Biochemist: What is the target, and where does the binder sit?

Structural biologist: It is the putative damage-inducible protein DinB from Bacillales. The binder, a nanobody, is modelled against a helical face and an adjoining loop. Every structure and binding verdict here comes from computation, not from measurement.

Biochemist: Each chain is numbered sequentially, without an antibody scheme.

The target is MLSTDLLLREFTEEVKTTRRVLQCIPEEKLSWTPHPKSLSLGQLAYHVAVIPGELAMFLSELTREVPSVPFPEATSLSELLSALDRSEATATAQLSAWGEDDLMAEWKMVQGDQTIIAVPRIVMMRSILFNHWYHHRGQILVYLRLLDVPVPAVYGSSADENPF

The starting nanobody is QVQLQESGGGLVQPGGSLRLSCAASGRIFSNSVISWFRQAPGKEREFVATALWSKDVTFYADSVQGRFTVSRDNAKNTVYLQMNSLKPEDTAVYYCAIDQPYKTITPADYWGQGTQVTVSS

This is the structural model for those sequences.
């Protein structure tokens, strides 16, 4: 039996963690990149801020065309935190509106007449919303280390922070 | 594309009430999310309230819970923020925002122009 309450509890706690990580970001380094083929810190951080809201809206319709995914670069910490706040509000509203039938409903991604993906919505929520969000948030911690910024504890201690 | 226009701000004494309106032009999808944010001078924009367009789902910031209520009139494409028991710390420019399922997975940074609320004796 699927529980939307468990998903909302997970989201609420993970937003707090994400906010702590974003608050560590050095504003003067938002244009920095570890490699020419990598996102800048500002692009990566902005992406992490907006994933919840954008993907909750994306998944709210049962059939979606293959999307365009640009990576705008945040230029201030205020912009990042504002984006996360809006993302949190939007995702909270959408997630709370979904019951078990909504989570189990077939969700499709199409390209023209071709179906690319057809799975229960919950499968996409786990993959491209939650897991995807944590994946990129983890990348921020590596960026912080490379920039000699103290790395916050996430799911356990870092060399800079003991959560106990 | 949706354009937003806030109205209903003004000067009010502590303990008073105001009702803000956010009128949208253009199509609002049934699964859209409407939110209210506010920004006081010298402070960051902060969340106030959010609501689904077509379902009775609302959430409020702790600082306004029990005092503010979101409602909507779908026929007028308008969302309202009823603000009761106003306090000086509620003084801010109030903005509405809408999130819709867009073709692009990038936020459409749609904000209204804002409406000033001033609470002072």
């Amino acid at each position: 039996m699927l529980s939307t309450d468990l998903l909302l509890r997970e989201f609420t706690e993970e937003v707090k963690t994400t906010r702590r990580v974003l608050q560590c970001i050095p504003e003067e380094k938002l244009s920095w990149t570890p490699h020419p083929k990598s996102l800048s810190l500002g692009q990566l951080a902005y992406h992490v801020a907006v994933i919840p809201g954008e993907l909750a809206m994306f998944l709210s319709e049962l059939t979606r065309e293959v999307p365009s995914v640009p990576f705008p670069e945040a230029t201030s910490l205020s912009e990042l935190l504002s984006a996360l706040d809006r993302s949190e509000a939007t995702a909270t509203a959408q997630l709370s509106a979904w019951g078990e039938d909504d989570l189990m409903a077939e969700w499709k991604m199409v390209q023209g007449d071709q179906t690319i993906i057809a799975v229960p919505r919950i499968v996409m929520m786990r993959s491209i919303l939650f897991n995807h969000w944590y994946h990129h948030r983890g990348q921020i911690l590596v960026y912080l280390r490379l920039l000699d910024v103290p790395v916050p504890a996430v799911y356990g201690s870092s060399a800079d922070e003991n959560p106990f | 594309q949706v354009q937003l226009q806030e109205s209903g701000g003004g000067l009010v004494q502590p303990g008073g009430s105001l009702r803000l309106s956010c009128a949208a032009s253009g199509r609002i999808f049934s699964n859209s999310v409407i939110s209210w944010f506010r920004q006081a001078p010298g402070k960051e924009r902060e969340f106030v309230a959010t609501a689904l367009w077509s379902k009775d789902v609302t959430f409020y910031a702790d600082s306004v819970q029990g005092r503010f209520t979101v409602s909507r009139d779908n026929a007028k494409n308008t969302v309202y923020l009823q603000m009761n028991s106003l306090k000086p710390e509620d003084t801010a420019v109030y903005y509405c925002a809408i999130d819709q399922p867009y073709k692009t997975i990038t936020p459409a940074d749609y904000w209204g122009q804002g409406t000033q609320v001033t609470v002072s004796s």

Binder Pro101, in CDR3, rests against target Met57 and Glu61. Is predicted binding tighter or looser after Pro101 to Tyr?

Structural biologist: Much looser. The mutant has no reliable docking position. Perhaps tyrosine is too bulky, or the loop needs proline's rigidity.

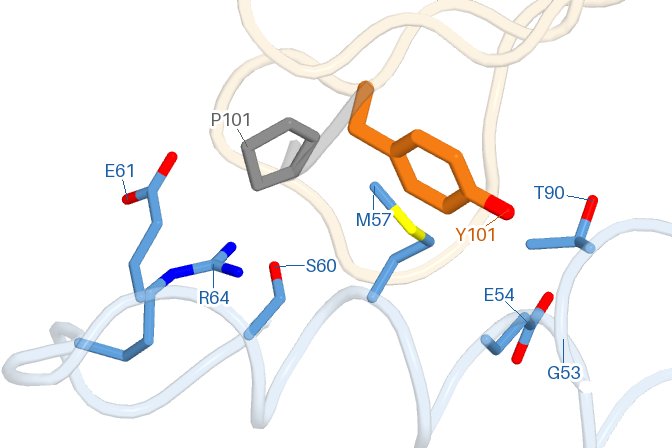
Pro101 to Tyr near target Met57 and Glu61, with the old side chain gray, the new one orange and target residues blue. Only one of the repeated predictions is pictured each time, with dashes for its possible hydrogen bonds; the text goes by what most predictions agree on, which may be fewer bonds.

Biochemist: Binder Lys103, in CDR3, grazes target Arg64. Lys103 to Leu would impair recognition: true?

Structural biologist: True, as predicted. Leucine finds no stable contact, so it may simply leave a hydrophobic group exposed to water.

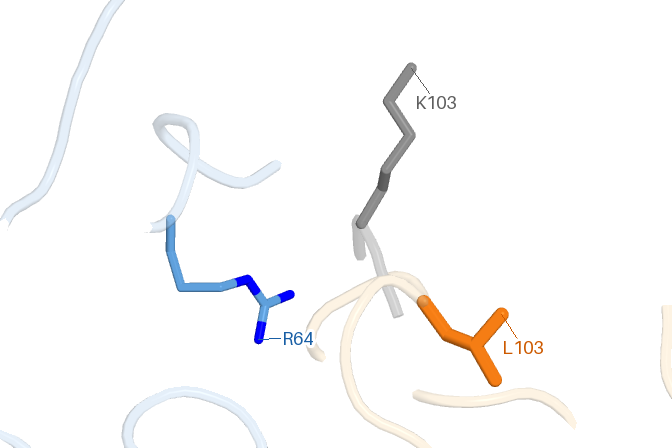
Lys103 to Leu beside target Arg64.

Biochemist: In CDR3, Tyr102 brushes target Arg64 and Asp109 forms a salt bridge with target Arg86. Do Tyr102 to Asp and Asp109 to His strengthen binding?

Structural biologist: Yes, predicted binding is stronger, making this the current lead. Binder Asp102 makes a backbone hydrogen bond with target Arg64, and His109 lies against target Arg86. That salt bridge seems dispensable, but neither replacement can take sole credit.

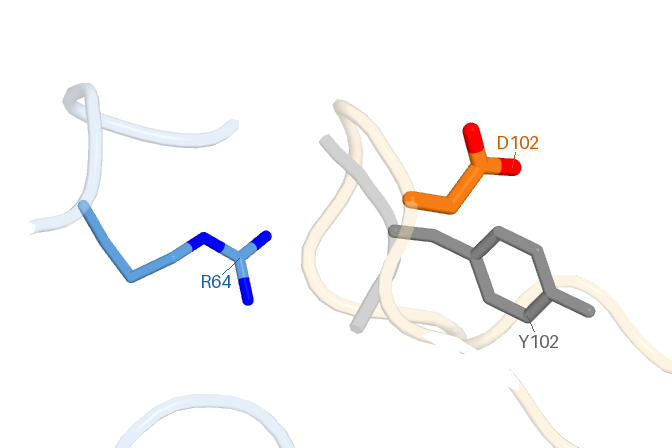
Tyr102 to Asp beside target Arg64.

Biochemist: In CDR2, Thr50 touches target Ala89, while Lys55 scarcely reaches target Ala97. Is Thr50 to Tyr with Lys55 to Leu an improvement?

Structural biologist: No, it's a predicted step backward. Tyrosine spreads over target Ala89, Thr92 and Ala93, but leucine finds no lasting partner, and binder Val33 loses target Met57. The larger ring may shift the nanobody's seating.

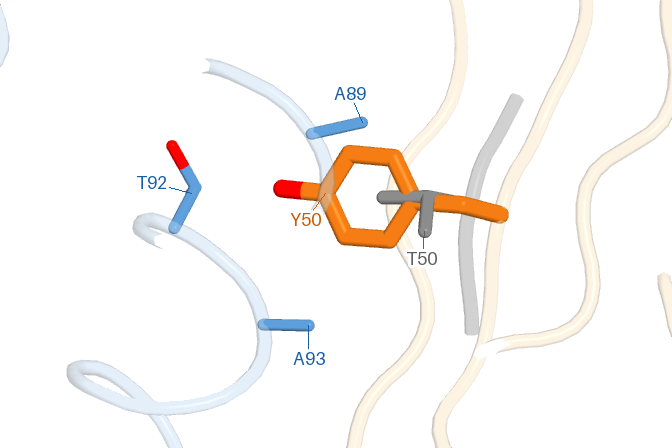
Thr50 to Tyr with target Ala89, Thr92 and Ala93.

Biochemist: Binder Pro107, in CDR3, contacts target Glu54 and Met57. Does Pro107 to Leu reduce the hold?

Structural biologist: No, the modelled hold becomes firmer, and the replacement is kept. Leucine retains both contacts and adds target Gly53, plausibly filling the space glycine leaves on the helix.

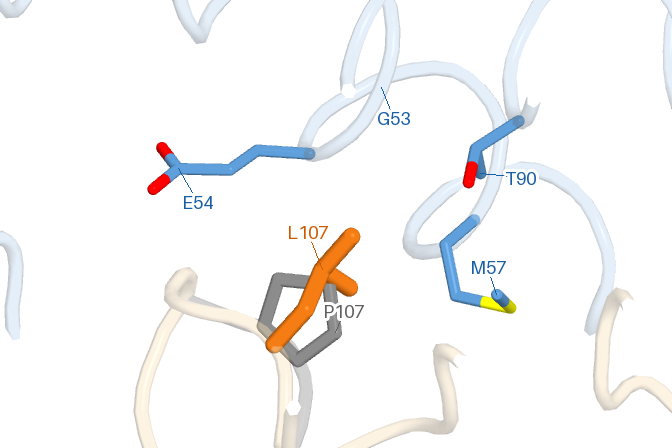
Pro107 to Leu with target Gly53, Glu54 and Met57.

Biochemist: Leu52 in CDR2 sits on target Ala93, and Thr104 in CDR3 on target Ser68. How do Leu52 to Pro and Thr104 to Ser affect affinity?

Structural biologist: Predicted affinity increases, so both join the current lead. Serine keeps the same partner, while proline covers target Ala93 and Ala97. Its compact ring may suit the shallow surface these alanines form.

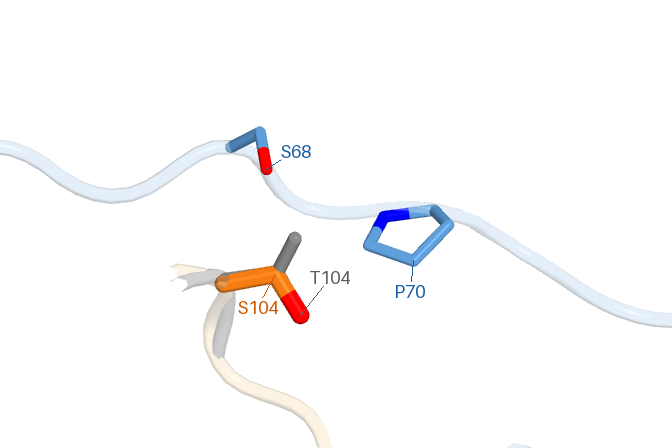
Thr104 to Ser near target Ser68 and Pro70.

Biochemist: Binder Lys55 now hydrogen-bonds to the backbone of target Ala97 and forms a salt bridge with the target's Asp102. Binder His109 touches target Arg86. Tighter or looser after Lys55 to Asp and His109 to Thr?

Structural biologist: Far looser, by prediction. Threonine hydrogen-bonds to target Arg86, but binder Ile98 loses its backbone bond there. Aspartate loses both of lysine's bonds and may repel target Asp102, although either replacement could contribute.

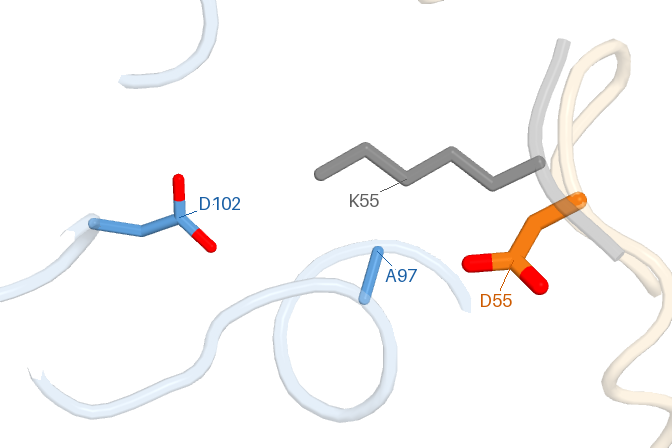
Lys55 to Asp with the target's Ala97 and Asp102.

Biochemist: Binder Asp99, in CDR3, has a salt bridge to target Arg86 and a hydrogen bond to target Thr90. Asp99 to Leu would impair recognition: true?

Structural biologist: True, predicted recognition suffers severely, and no convincing complex emerges. Leucine has a similar shape but can make neither bond, which probably explains the loss.

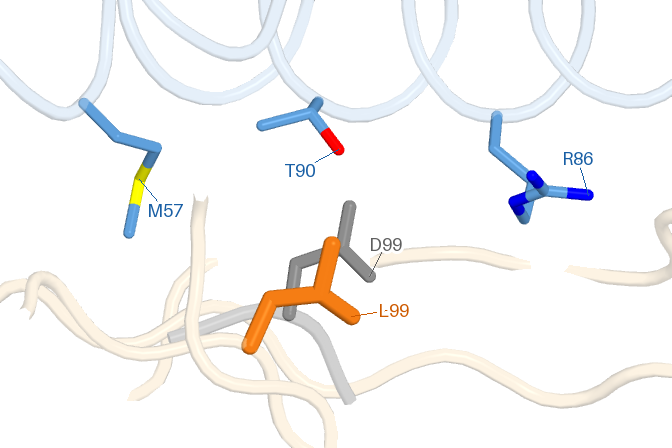
Asp99 to Leu among target Met57, Arg86 and Thr90.

Biochemist: Binder Pro52 covers target Ala93 and Ala97. Does changing Pro52 to Leu again bring stronger binding?

Structural biologist: No, computed binding weakens. Leucine touches only target Ala93, and binder Lys55 loses its hydrogen bond and salt bridge. This reversal isolates a benefit of proline, which may shape CDR2 so that the lysine reaches its partners.

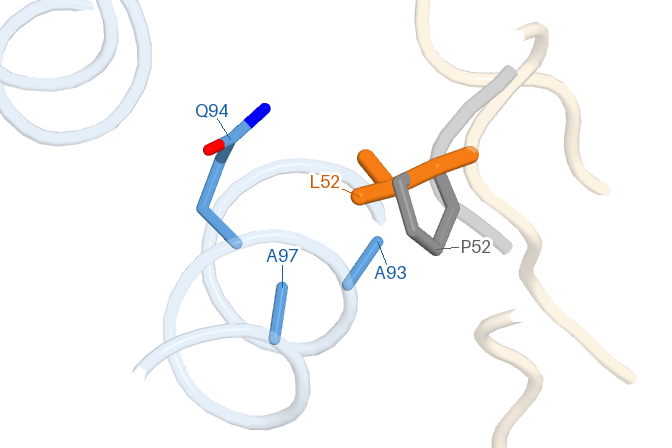
Pro52 to Leu near target Ala93, Gln94 and Ala97.

Biochemist: Asn31 in CDR1 hydrogen-bonds with target Ser60, Glu61 and Gln94. Ile105 in CDR3 nestles among target Glu54, Leu55, Phe58, Pro67 and Val69, bonding backbone to backbone with target Ser68. Is Asn31 to Phe with Ile105 to Lys an improvement?

Structural biologist: No, a large step backward is predicted. Phenylalanine touches target Ser60 and Glu61 without hydrogen bonds. Lysine leaves the pocket, making only a backbone bond with target Arg64. That largely hydrophobic pocket probably disfavors a charge, though both replacements may cost something.

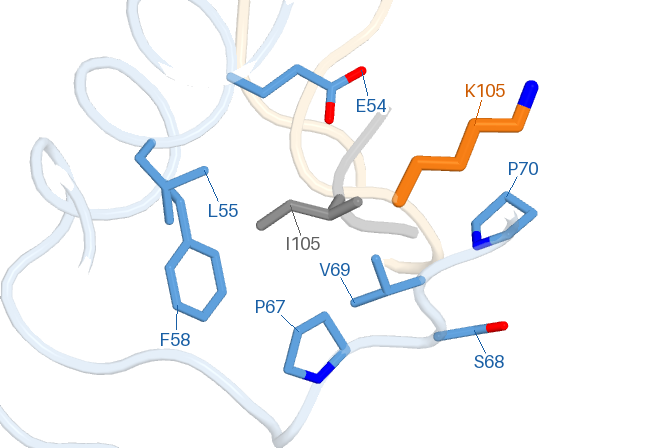
Ile105 to Lys with target Leu55, Phe58, Pro67 and Val69.

Biochemist: Ser35 in CDR1 skims target Ala89, and binder Ile105 fills that pocket. Does Ser35 to Gly with Ile105 to Leu loosen the hold?

Structural biologist: Yes, the expected hold is reduced. Glycine makes no lasting contact. Leucine keeps the backbone bond but loses target Glu54 and Pro67. Isoleucine's branching may fit better, or glycine may make the nanobody too flexible.

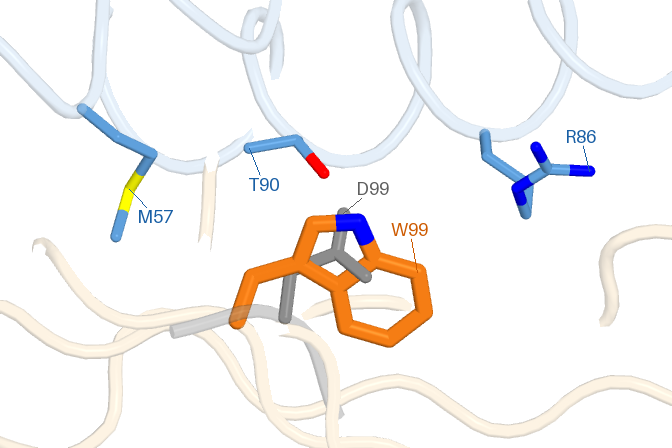
Asp99 to Trp among target Met57, Arg86 and Thr90.

Biochemist: Going back to the mutant that comes just before that pair, against the same current lead: binder Asp99 bonds with target Arg86 and Thr90. What does Asp99 to Trp do to affinity?

Structural biologist: Predicted affinity decreases sharply, with no dependable arrangement of the complex. Tryptophan removes the negative charge and probably crowds the site. Neither it nor the pair containing Ile105 to Leu is kept.

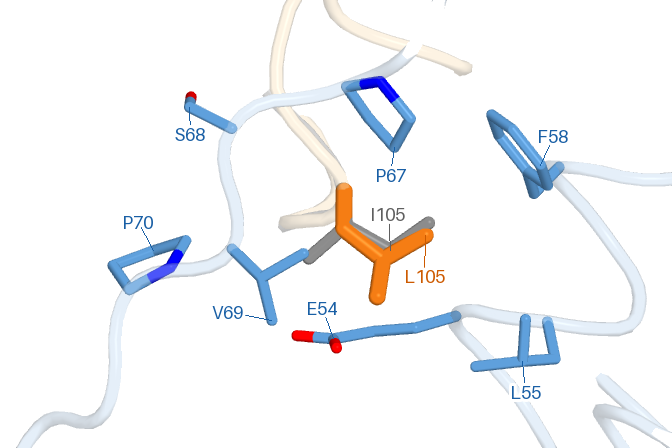
Ile105 to Leu with target Glu54, Leu55, Phe58, Pro67 and Val69.

Biochemist: Binder Ile98 has a backbone hydrogen bond with target Arg86, beside binder Asp99's salt bridge. Tighter or looser after Ile98 to Val and Asp99 to Arg?

Structural biologist: Much looser in the prediction, which cannot place the nanobody with confidence. Arginine facing target Arg86 would probably be repelled. Valine's own effect is unresolved.

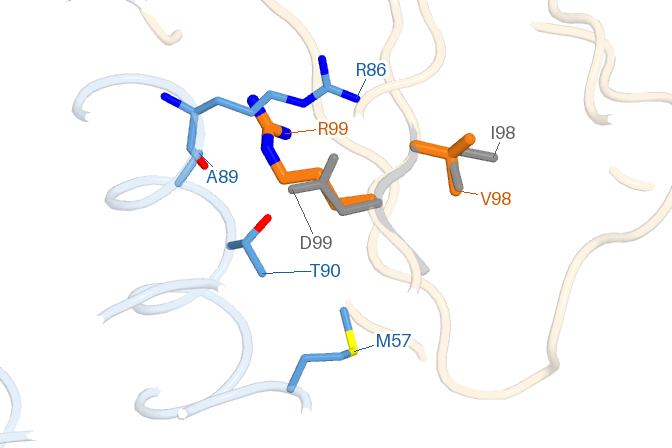
Asp99 to Arg and Ile98 to Val, overlaid on the earlier design's pose, with target Arg86 and Thr90.

Biochemist: Ser32 in CDR1 lightly touches target Met57, and binder Pro52 meets target Ala93 and Ala97. Ser32 to Asn with Pro52 to Met would impair recognition: true?

Structural biologist: True, and the predicted loss is large. Asparagine stays peripheral, methionine shifts to target Gln94 and Ala97, and binder Thr50 loses its bond to the backbone of target Ala89. Removing proline may again disturb CDR2, though asparagine could share the blame.

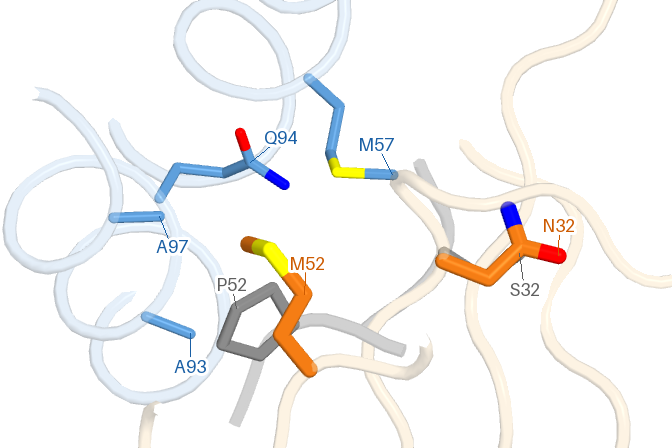
Pro52 to Met and Ser32 to Asn with target Met57, Ala93, Gln94 and Ala97.

Biochemist: Binder Asn31 bonds with target Ser60, Glu61 and Gln94, and binder Asp102 with target Arg64. Do Asn31 to Thr and Asp102 to Tyr strengthen binding?

Structural biologist: No, predicted binding roughly matches the current lead, which stays. Threonine merely touches target Glu61, and tyrosine has no steady partner. Those hydrogen bonds seem to add little, unless the replacements offset each other.

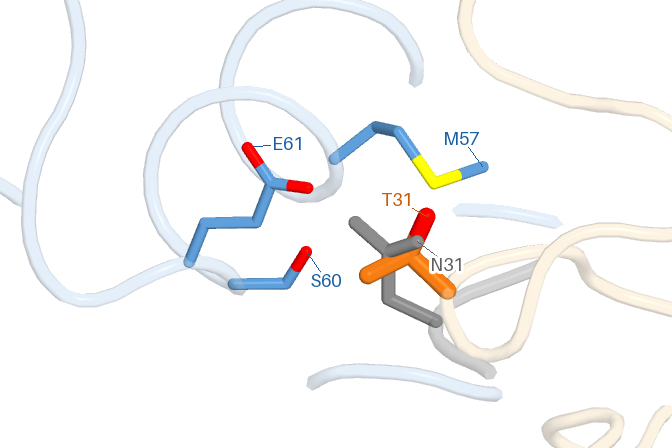
Asn31 to Thr near target Met57, Ser60 and Glu61.

Biochemist: Binder Thr50 bonds to target Ala89's backbone and touches target Thr92 and Ala93, while binder Ile105 occupies its pocket. Is Thr50 to Tyr with Ile105 to Pro an improvement?

Structural biologist: No, it's a major predicted setback, with no trustworthy binding geometry. Proline lacks a backbone amide hydrogen and may disrupt pairing with target Ser68, while tyrosine may crowd the helix.

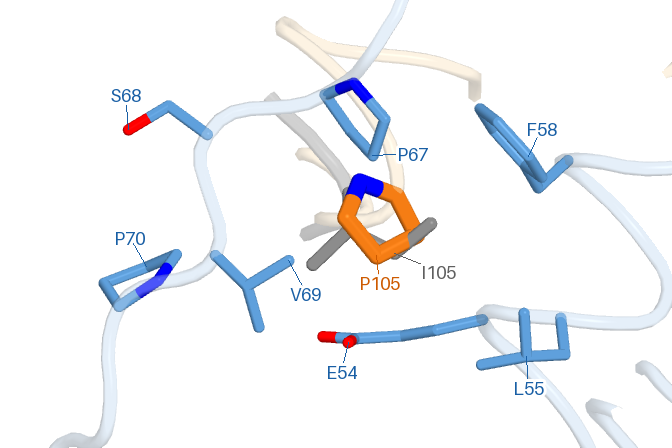
Ile105 to Pro with target Phe58, Pro67, Ser68 and Val69.

Biochemist: Which design is best overall?

Structural biologist: The one carrying Leu52 to Pro, Tyr102 to Asp, Thr104 to Ser, Pro107 to Leu and Asp109 to His. It is predicted to bind far better than the start, with a confidently modelled interface.

Its sequence is QVQLQESGGGLVQPGGSLRLSCAASGRIFSNSVISWFRQAPGKEREFVATAPWSKDVTFYADSVQGRFTVSRDNAKNTVYLQMNSLKPEDTAVYYCAIDQPDKSITLAHYWGQGTQVTVSS

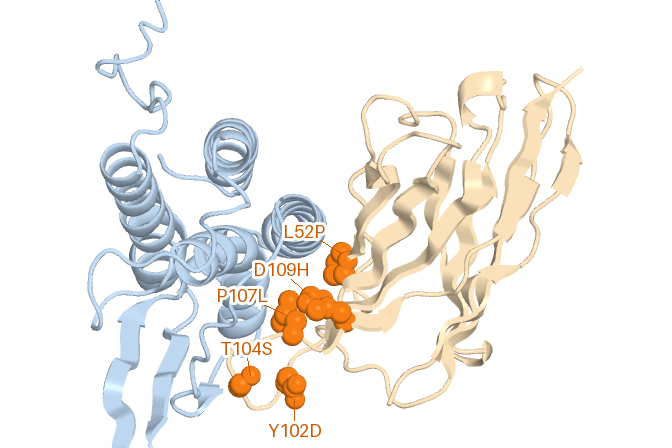
The whole final complex, with the target pale blue, the binder pale orange and side chains that differ from the start as orange spheres.

Biochemist: What does this target want from a binder?

Structural biologist: In CDR3, the predictions favor Asp99 facing target Arg86 and Thr90, Pro101 against target Met57, Ile105 in the hydrophobic pocket around target Phe58, and Leu107 over target Gly53. In CDR2, they favor compact Thr50 and Pro52 along the alanine-rich helix, with positive Lys55 reaching target Asp102. Support at binder positions 50, 55 and 105 comes only from paired replacements, and binder positions 31 and 102 appear more tolerant.

They disfavor losing the binder's negative charge at 99, replacing either of those prolines with something larger, and putting leucine at 103. Less certainly, they also disfavor tyrosine at 50, an acid at 55, and lysine or proline at 105.